# Side-chain requirements of a minibinder against a Eurotiales thioesterase superfamily protein

The site on this target, a thioesterase superfamily protein from Eurotiales (possibly a single domain), sets nonpolar and aromatic side chains beside charged groups and exposed loop backbone. A binder must cover the nonpolar surface while compensating any polar groups that it shields from water. All structures and binding effects described here come from computer models of the interface, and none is measured.

Target sequence: MASVLTHVQNVWQAQRADSPIYALLLANVTIDDASMGAIRASLQLDKNHTNSKGSLHGTMTACIIDWIAGMVIASYGLTGTGVSTDIHISYLAGAKEGEVLEISGRSMKMGGTLAFVSADITKIKDGESVVVATGLHTKYVRQKCA

Starting design, a 78-residue minibinder: GPEDVDLFELLNIISAHMEEMGLSEFEDSIRMKIGLGDDFTEEEAAVLRRVLAAMDPEKDREHRARLQQILDEYDRRQ

Predicted starting complex, target first:
Amino acid sequence: MASVLTHVQNVWQAQRADSPIYALLLANVTIDDASMGAIRASLQLDKNHTNSKGSLHGTMTACIIDWIAGMVIASYGLTGTGVSTDIHISYLAGAKEGEVLEISGRSMKMGGTLAFVSADITKIKDGESVVVATGLHTKYVRQKCA
Amino acid sequence: GPEDVDLFELLNIISAHMEEMGLSEFEDSIRMKIGLGDDFTEEEAAVLRRVLAAMDPEKDREHRARLQQILDEYDRRQ
Repeated sequence: MASVLTHVQNVWQAQRADSPIYALLLANVTIDDASMGAIRASLQLDKNHTNSKGSLHGTMTACIIDWIAGMVIASYGLTGTGVSTDIHISYLAGAKEGEVLEISGRSMKMGGTLAFVSADITKIKDGESVVVATGLHTKYVRQKCA
Repeated sequence: GPEDVDLFELLNIISAHMEEMGLSEFEDSIRMKIGLGDDFTEEEAAVLRRVLAAMDPEKDREHRARLQQILDEYDRRQ
């Protein structure tokens, strides 16, 4: 029987192979821990993630929030990652090229066919944890993978 | 006891039975709902009762007991 982490990593590898956006932007992401409904990942920022001033691009932040919710869905043993209906992002602090983002996602209980995923992106600056962004992501689960 | 059952392992066993029964269309919804503690449709509960009946009463005793608990909770919500 595959562990949750092994399953999620397999889903990510297949998804990366089929998604040029994820392949470009998340080539160096690592999934560090996984249990059902909870994923921890990390990403070191490089030039693909930052604007001309070396600052994390808001589009990259959105990509991370979009991605982590799919991995949370996969943590239940699914091979599909659901269909996004809503993504809400609060941009709370910046980050620079070379910094390491810590990414966590967790699911919440819901009724019906919608899964609600909360995401946090943090970094360490001068020995302190700083929240870079938070996200709420709603995914539709009962829909056939299309 | 049944509360000590690895829930991911239970879901894998349930999925295997559903696949044998030609009920793979229910796998995603059932896995998510069991993992989240969410409510089932009548159709989903019926599928799970068929799975429970097919599970080995000796080899899968604890997993069957956990699934029975899940179905008992569904029945209480009705």

Initially, binder helix 1 lies against the target's N-terminus, M36, Y76 and G77, while helix 2 and the following loop reach target residues including Y76, L78, K109, G111 and V141. Each variant is made from, and compared with, the best design so far, called the working design.

## 1. S29G

Binder S29, in helix 2, only grazes target R142. With S29G, the binder is predicted to hold the target more firmly. Glycine makes no persistent target contact, so the contacts do not explain the gain. S29G enters the working design.

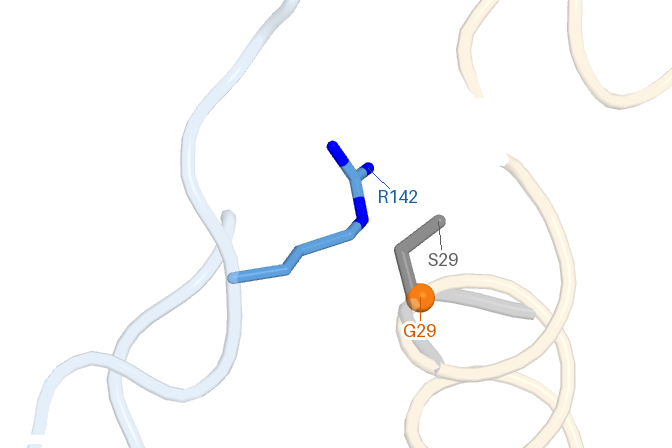
S29G near target R142, with the old side chain in gray, the new residue in orange and the target in blue. Each close-up shows one of several predicted models, with close polar atoms joined by dashes; the text follows the consensus of the predictions, so the two can differ.

## 2. K33W

Binder K33, in helix 2, brushes target G112. The predicted direction for binding with K33W is sharply downward. No reliable binding orientation emerges, possibly because the indole is too bulky to sit beside this target loop. K33 stays.

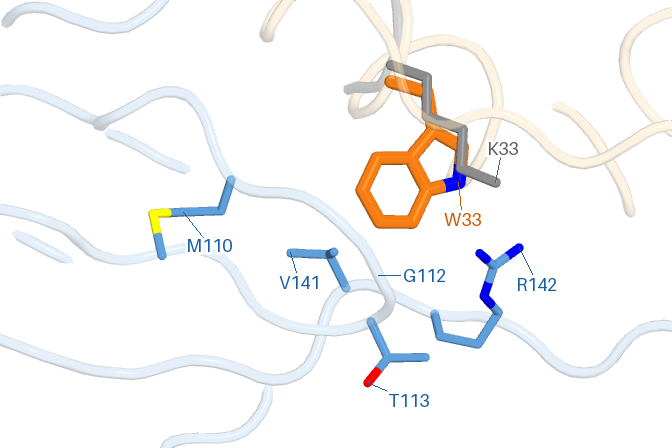
K33W with target M110, G112, T113, V141 and R142.

## 3. K33H+L36N

In binder helix 2, K33 lies at the edge of target G112, and L36 rests against target Y76 and K109. For the K33H+L36N variant, the predicted affinity improves. H33 hydrogen-bonds to the backbone of target G111. N36 hydrogen-bonds to target Y76 and S107 while lying against Y76 and M110. These compact polar side chains plausibly satisfy target groups that their predecessors leave unpaired, although neither can be credited separately. Both are carried forward.

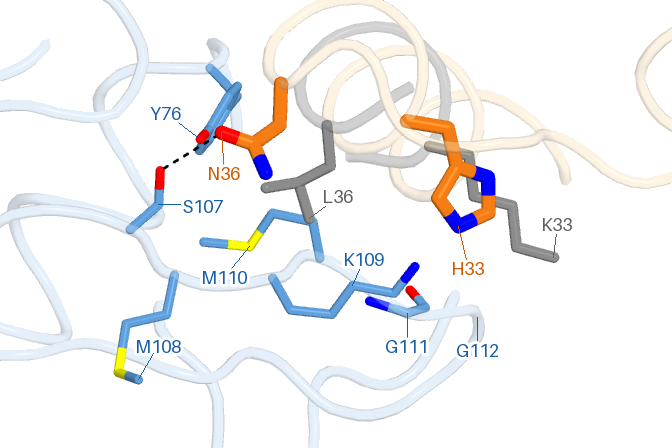
K33H+L36N with target Y76 and S107 through G112.

## 4. F8I

Binder F8, in helix 1, nestles among target A2, S3, V4, H7, M36, Y76 and G77. With F8I, the modelled binder holds the target far less firmly. Its placement becomes uncertain, suggesting that a shorter, β-branched side chain cannot span the space that the ring occupies. F8 is retained.

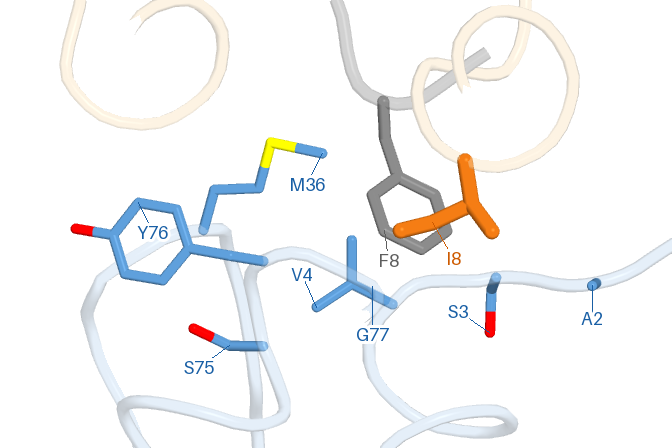
F8I among target A2, S3, V4, M36, Y76 and G77.

## 5. R31K

Binder R31, in helix 2, hydrogen-bonds to the backbone of target Y76 and lies along Y76, G77 and L78. Computed binding moves steeply downward with R31K. Lysine bonds to the G77 backbone instead, staying against G77 and L78 but leaving Y76. Since the charge is conserved, the reach and flat guanidinium group of arginine probably matter. R31 is kept.

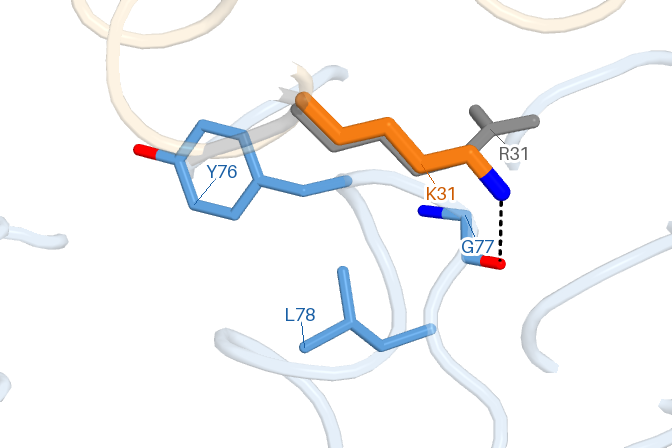
R31K beside target Y76, G77 and L78.

## 6. L7Y+G29S

Binder L7, in helix 1, leans on target M36, and G29 has only marginal contact with target Q143. For the L7Y+G29S variant, the expected affinity declines greatly, and no dependable complex is obtained. Serine reverses an earlier favorable change, and tyrosine may crowd target M36, but their effects cannot be separated. Neither is adopted.

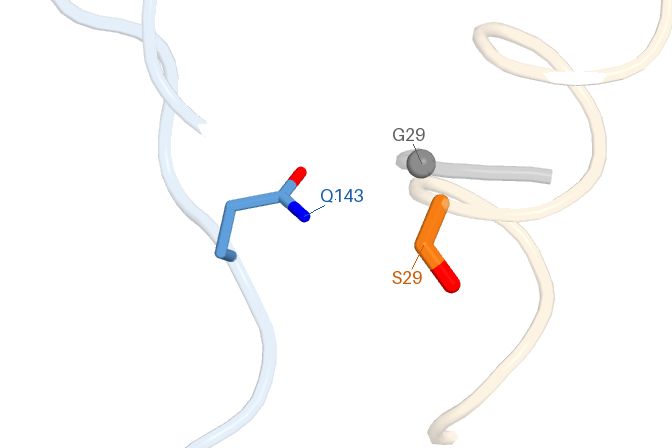
G29S near target Q143.

## 7. F8V

The ring of binder F8 bridges the target's N-terminal segment, M36 and Y76. With F8V, the binder is predicted to hold the target much less firmly. As with isoleucine, the bound arrangement is unresolved, consistent with a small branched residue underfilling this pocket. The working design is unchanged.

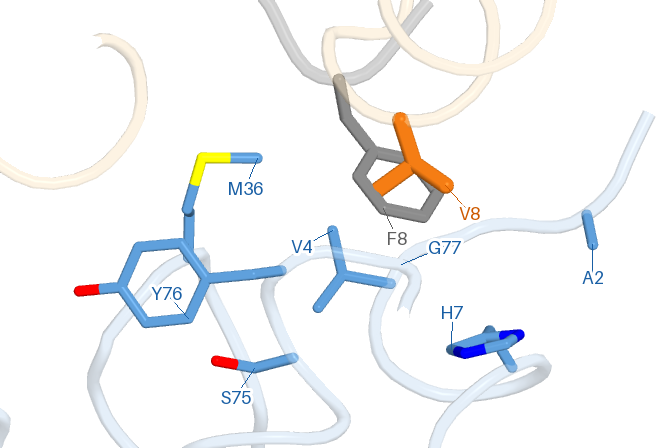
F8V among target A2, V4, H7, M36, Y76 and G77.

## 8. G22W+S24K

Binder G22, in a loop, skims target A146, while S24, in helix 2, lightly meets target K144 and A146. With G22W+S24K, predicted binding shifts downward. Neither new side chain settles against the target, so the added bulk and charge apparently find no partner at its C-terminus. The pair is discarded.

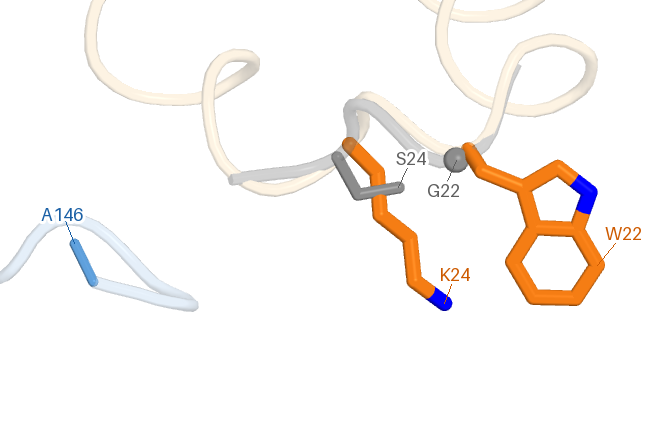
G22W+S24K with target A146.

## 9. L7V

Binder L7 makes a nonpolar contact with target M36. For the L7V variant, the computed affinity holds roughly steady. Valine still reaches M36, which suggests that a smaller aliphatic group suffices here. With no clear gain, L7 remains.

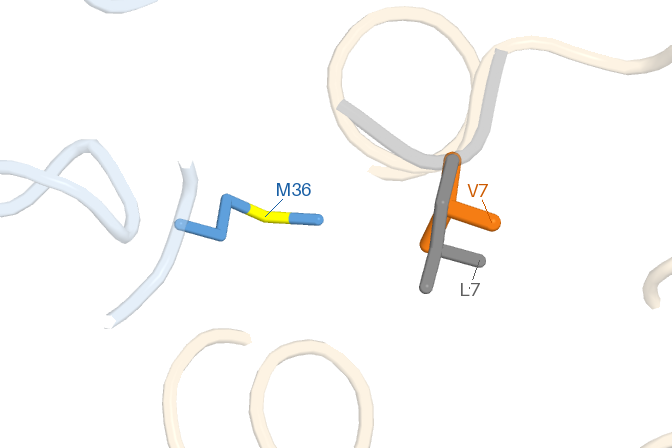
L7V beside target M36.

## 10. G22K

Binder G22, between helices 1 and 2, scarcely reaches target A146. With G22K, the binder is expected to hold the target far less firmly, and it cannot be placed reliably. Both variants that replace this glycine fare worse, so the loop may need backbone angles that glycine adopts easily. G22 is retained.

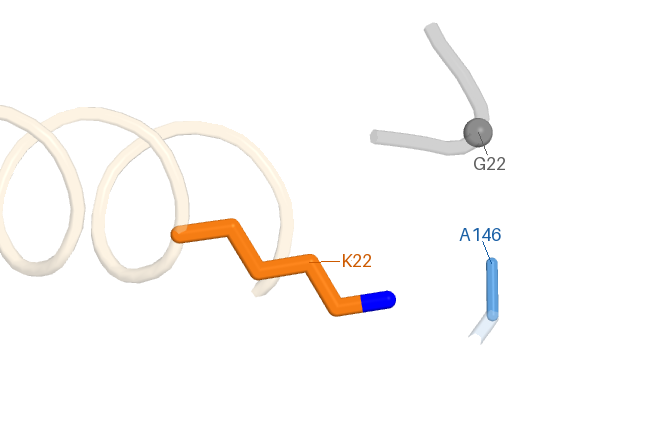
G22K overlaid on the working design's pose, near target A146.

## 11. F8M

Binder F8 contacts target A2, S3, V4 and H7 as well as M36, Y76 and G77. The modelled direction for binding with F8M is strongly downward. Methionine keeps only M36 and Y76, although binder H33 gains contact with target M110. A flexible nonpolar chain seems unable to replace the broad face of a ring against the target's N-terminal segment. The mutation is dropped.

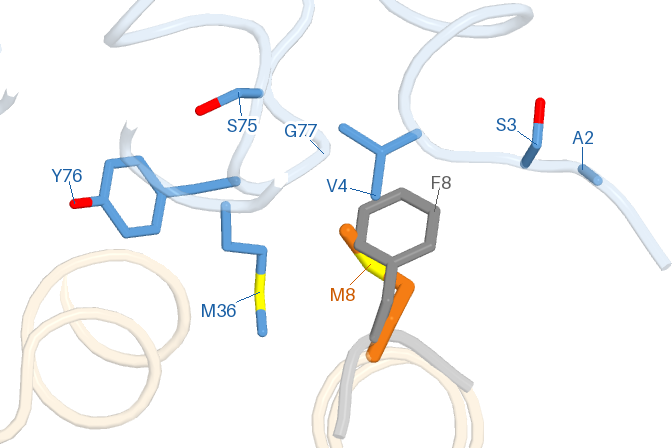
F8M among target A2, S3, V4, M36, Y76 and G77.

## 12. F8W

Binder F8 sits between the target's N-terminal residues and M36, Y76 and G77, with a side chain that has no polar group. For the F8W variant, the predicted affinity improves. Tryptophan preserves contact with target S3, V4, H7, M36, Y76 and G77 and adds a hydrogen bond to the A2 backbone. Elsewhere, binder N12 gains contact with target M1, binder H33 and D38 meet target M110, and binder R31 leaves target L78.

The indole probably succeeds by supplying both a hydrogen-bond donor and the aromatic surface that isoleucine, valine and methionine lack. F8W joins the working design.

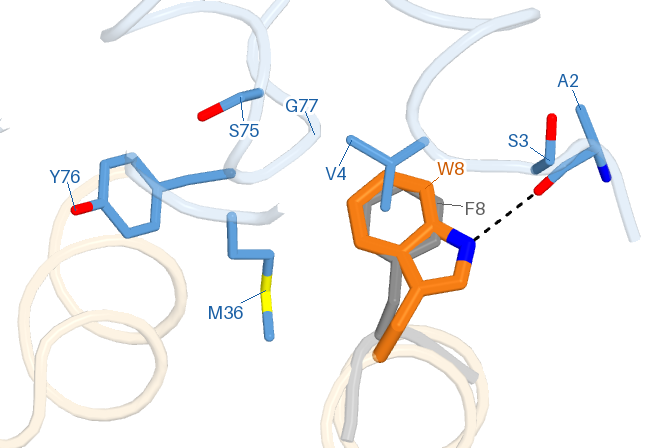
F8W among target A2, S3, V4, M36, Y76 and G77.

## 13. F26L+G35S

In binder helix 2, F26 has no lasting target contact, and G35 grazes target M36 and Y76. With F26L+G35S, the modelled binder holds the target much less firmly. L26 also stays off the target, S35 presses against target Y76, and binder N36 gains a hydrogen bond to the target M110 backbone. However, binder L7, R31 and H33 lose their packing against target M36, Y76 and M110, respectively. Serine may wedge the surfaces apart, or leucine may disturb the binder's own packing. Neither is kept.

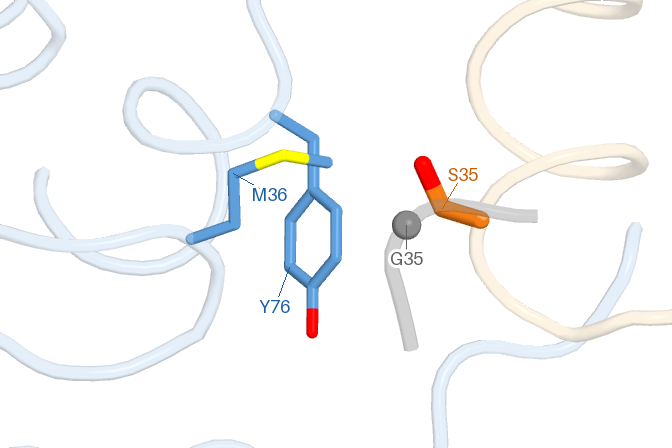
G35S beside target M36 and Y76.

## 14. N12A+F26N

Binder N12, in helix 1, rests on target M1, whereas F26 does not steadily engage the target. Predicted binding turns sharply downward with N12A+F26N, and the complex has no well-defined geometry. Losing the M1 contact may contribute. Both variants lacking F26 fare badly, which hints at a structural role, though neither isolates it. The working design stands.

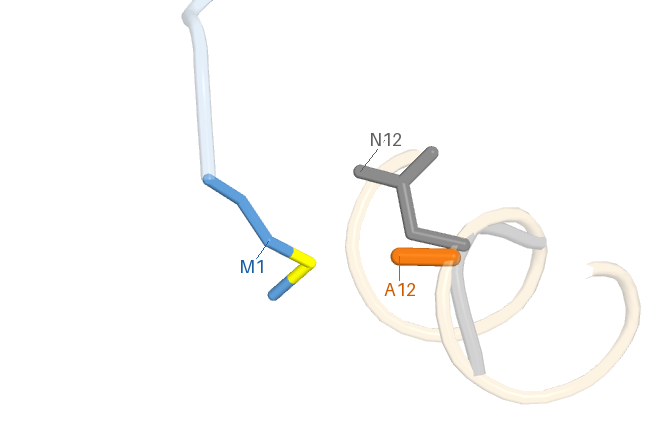
N12A overlaid on the working design's pose, beside target M1.

## 15. A16E+N36K

Binder A16, in helix 1, has no stable target contact, while N36 hydrogen-bonds to target Y76 and S107 and touches M110. For the A16E+N36K variant, the computed affinity declines steeply, with no trustworthy binding mode. Lysine is probably too long to reproduce the asparagine bonds and may be repelled by target K109, although A16E could also contribute. Both are rejected.

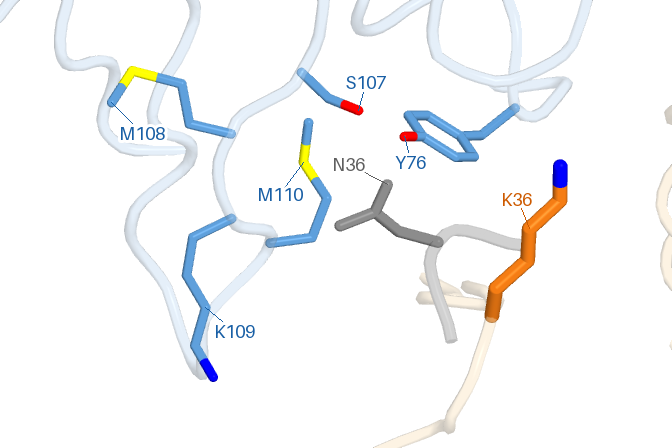
N36K overlaid on the working design's pose, with target Y76 and S107 through M110.

## 16. E25K+E44R

Binder E25, in helix 2, brushes target Q143 and K144, and E44, in helix 3, just reaches Q143. With E25K+E44R, the binder is predicted to hold the target far less firmly. Both new residues remain peripheral, with R44 also skimming target G112, but binder H33 loses its hydrogen bond to target G111 and its packing against M110 and G111. Repulsion from target R142 and K144 plausibly displaces this edge of the binder. Both glutamates stay.

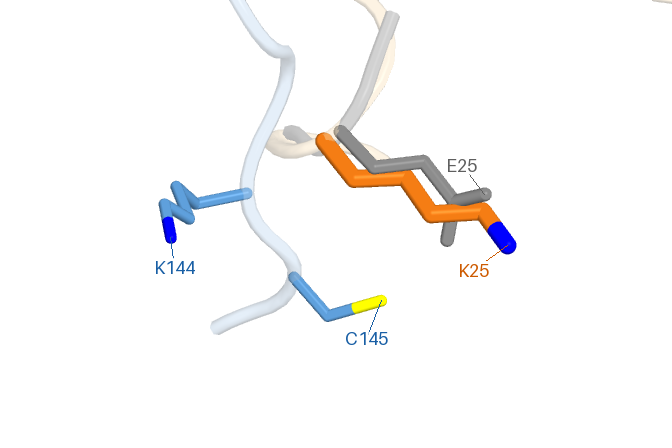
E25K near target K144 and C145.

## 17. R31Q

Binder R31 lies against target Y76 and G77 and bonds to the Y76 backbone. The expected direction for binding with R31Q is steeply downward. No convincing bound structure results. Together with R31K, this suggests that neither a shorter neutral donor nor positive charge alone substitutes for arginine, which is retained.

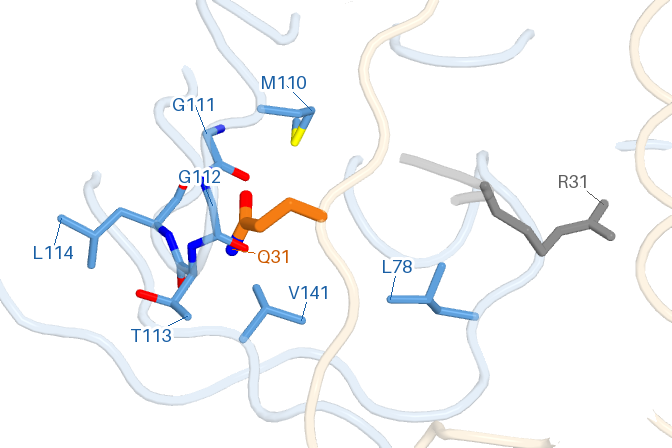
R31Q with target L78, M110 through L114, and V141.

## 18. D38E

Binder D38, in the loop after helix 2, lies against target K109 and M110, forming a salt bridge with K109 and a hydrogen bond to the M110 backbone. For the D38E variant, the predicted affinity improves. Glutamate makes the same interactions, while binder H33 loses contact with target M110. The extra methylene may allow a more relaxed geometry, but the contacts alone do not explain the gain. D38E is carried forward.

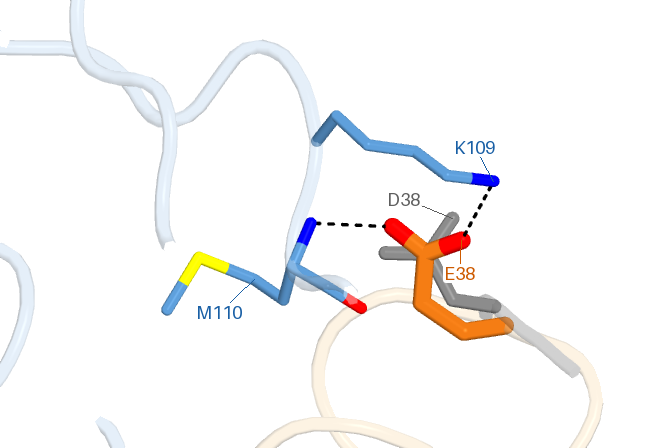
D38E beside target K109 and M110.

## Final design and preferences of the site

The best design overall carries F8W+S29G+K33H+L36N+D38E. It is predicted to bind far better than the starting design, and its interface is modelled with confidence.

Final sequence: GPEDVDLWELLNIISAHMEEMGLSEFEDGIRMHIGNGEDFTEEEAAVLRRVLAAMDPEKDREHRARLQQILDEYDRRQ

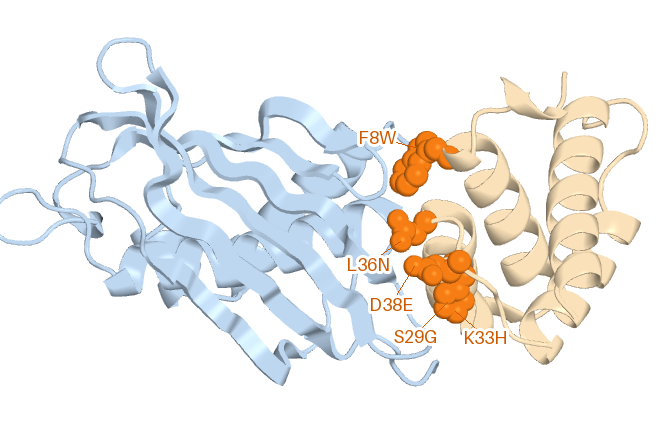
The final complex, with the target in pale blue, the binder in pale orange and side chains that differ from the start as orange spheres.

The predictions favor a large aromatic residue at binder position 8, preferably tryptophan, between the target's N-terminus, M36 and Y76. Around it, binder L7 (or valine) and L11 cover target M36, and binder M32 covers target Y76, L78, M110 and V141, although positions 11 and 32 are untested. The favored polar contacts join binder R31 to the target Y76 backbone, H33 to the G111 backbone, N36 to Y76 and S107, and E38 to K109 and the M110 backbone. Glycine is preferred to serine at binder position 29.

The predictions disfavor nonaromatic residues at binder position 8, lysine or glutamine at 31, tryptophan at 33 and lysine at 22. Paired mutations argue, less directly, against replacing binder F26, enlarging G35, placing lysine at 36 or turning acidic residues basic near the target's positively charged C-terminus.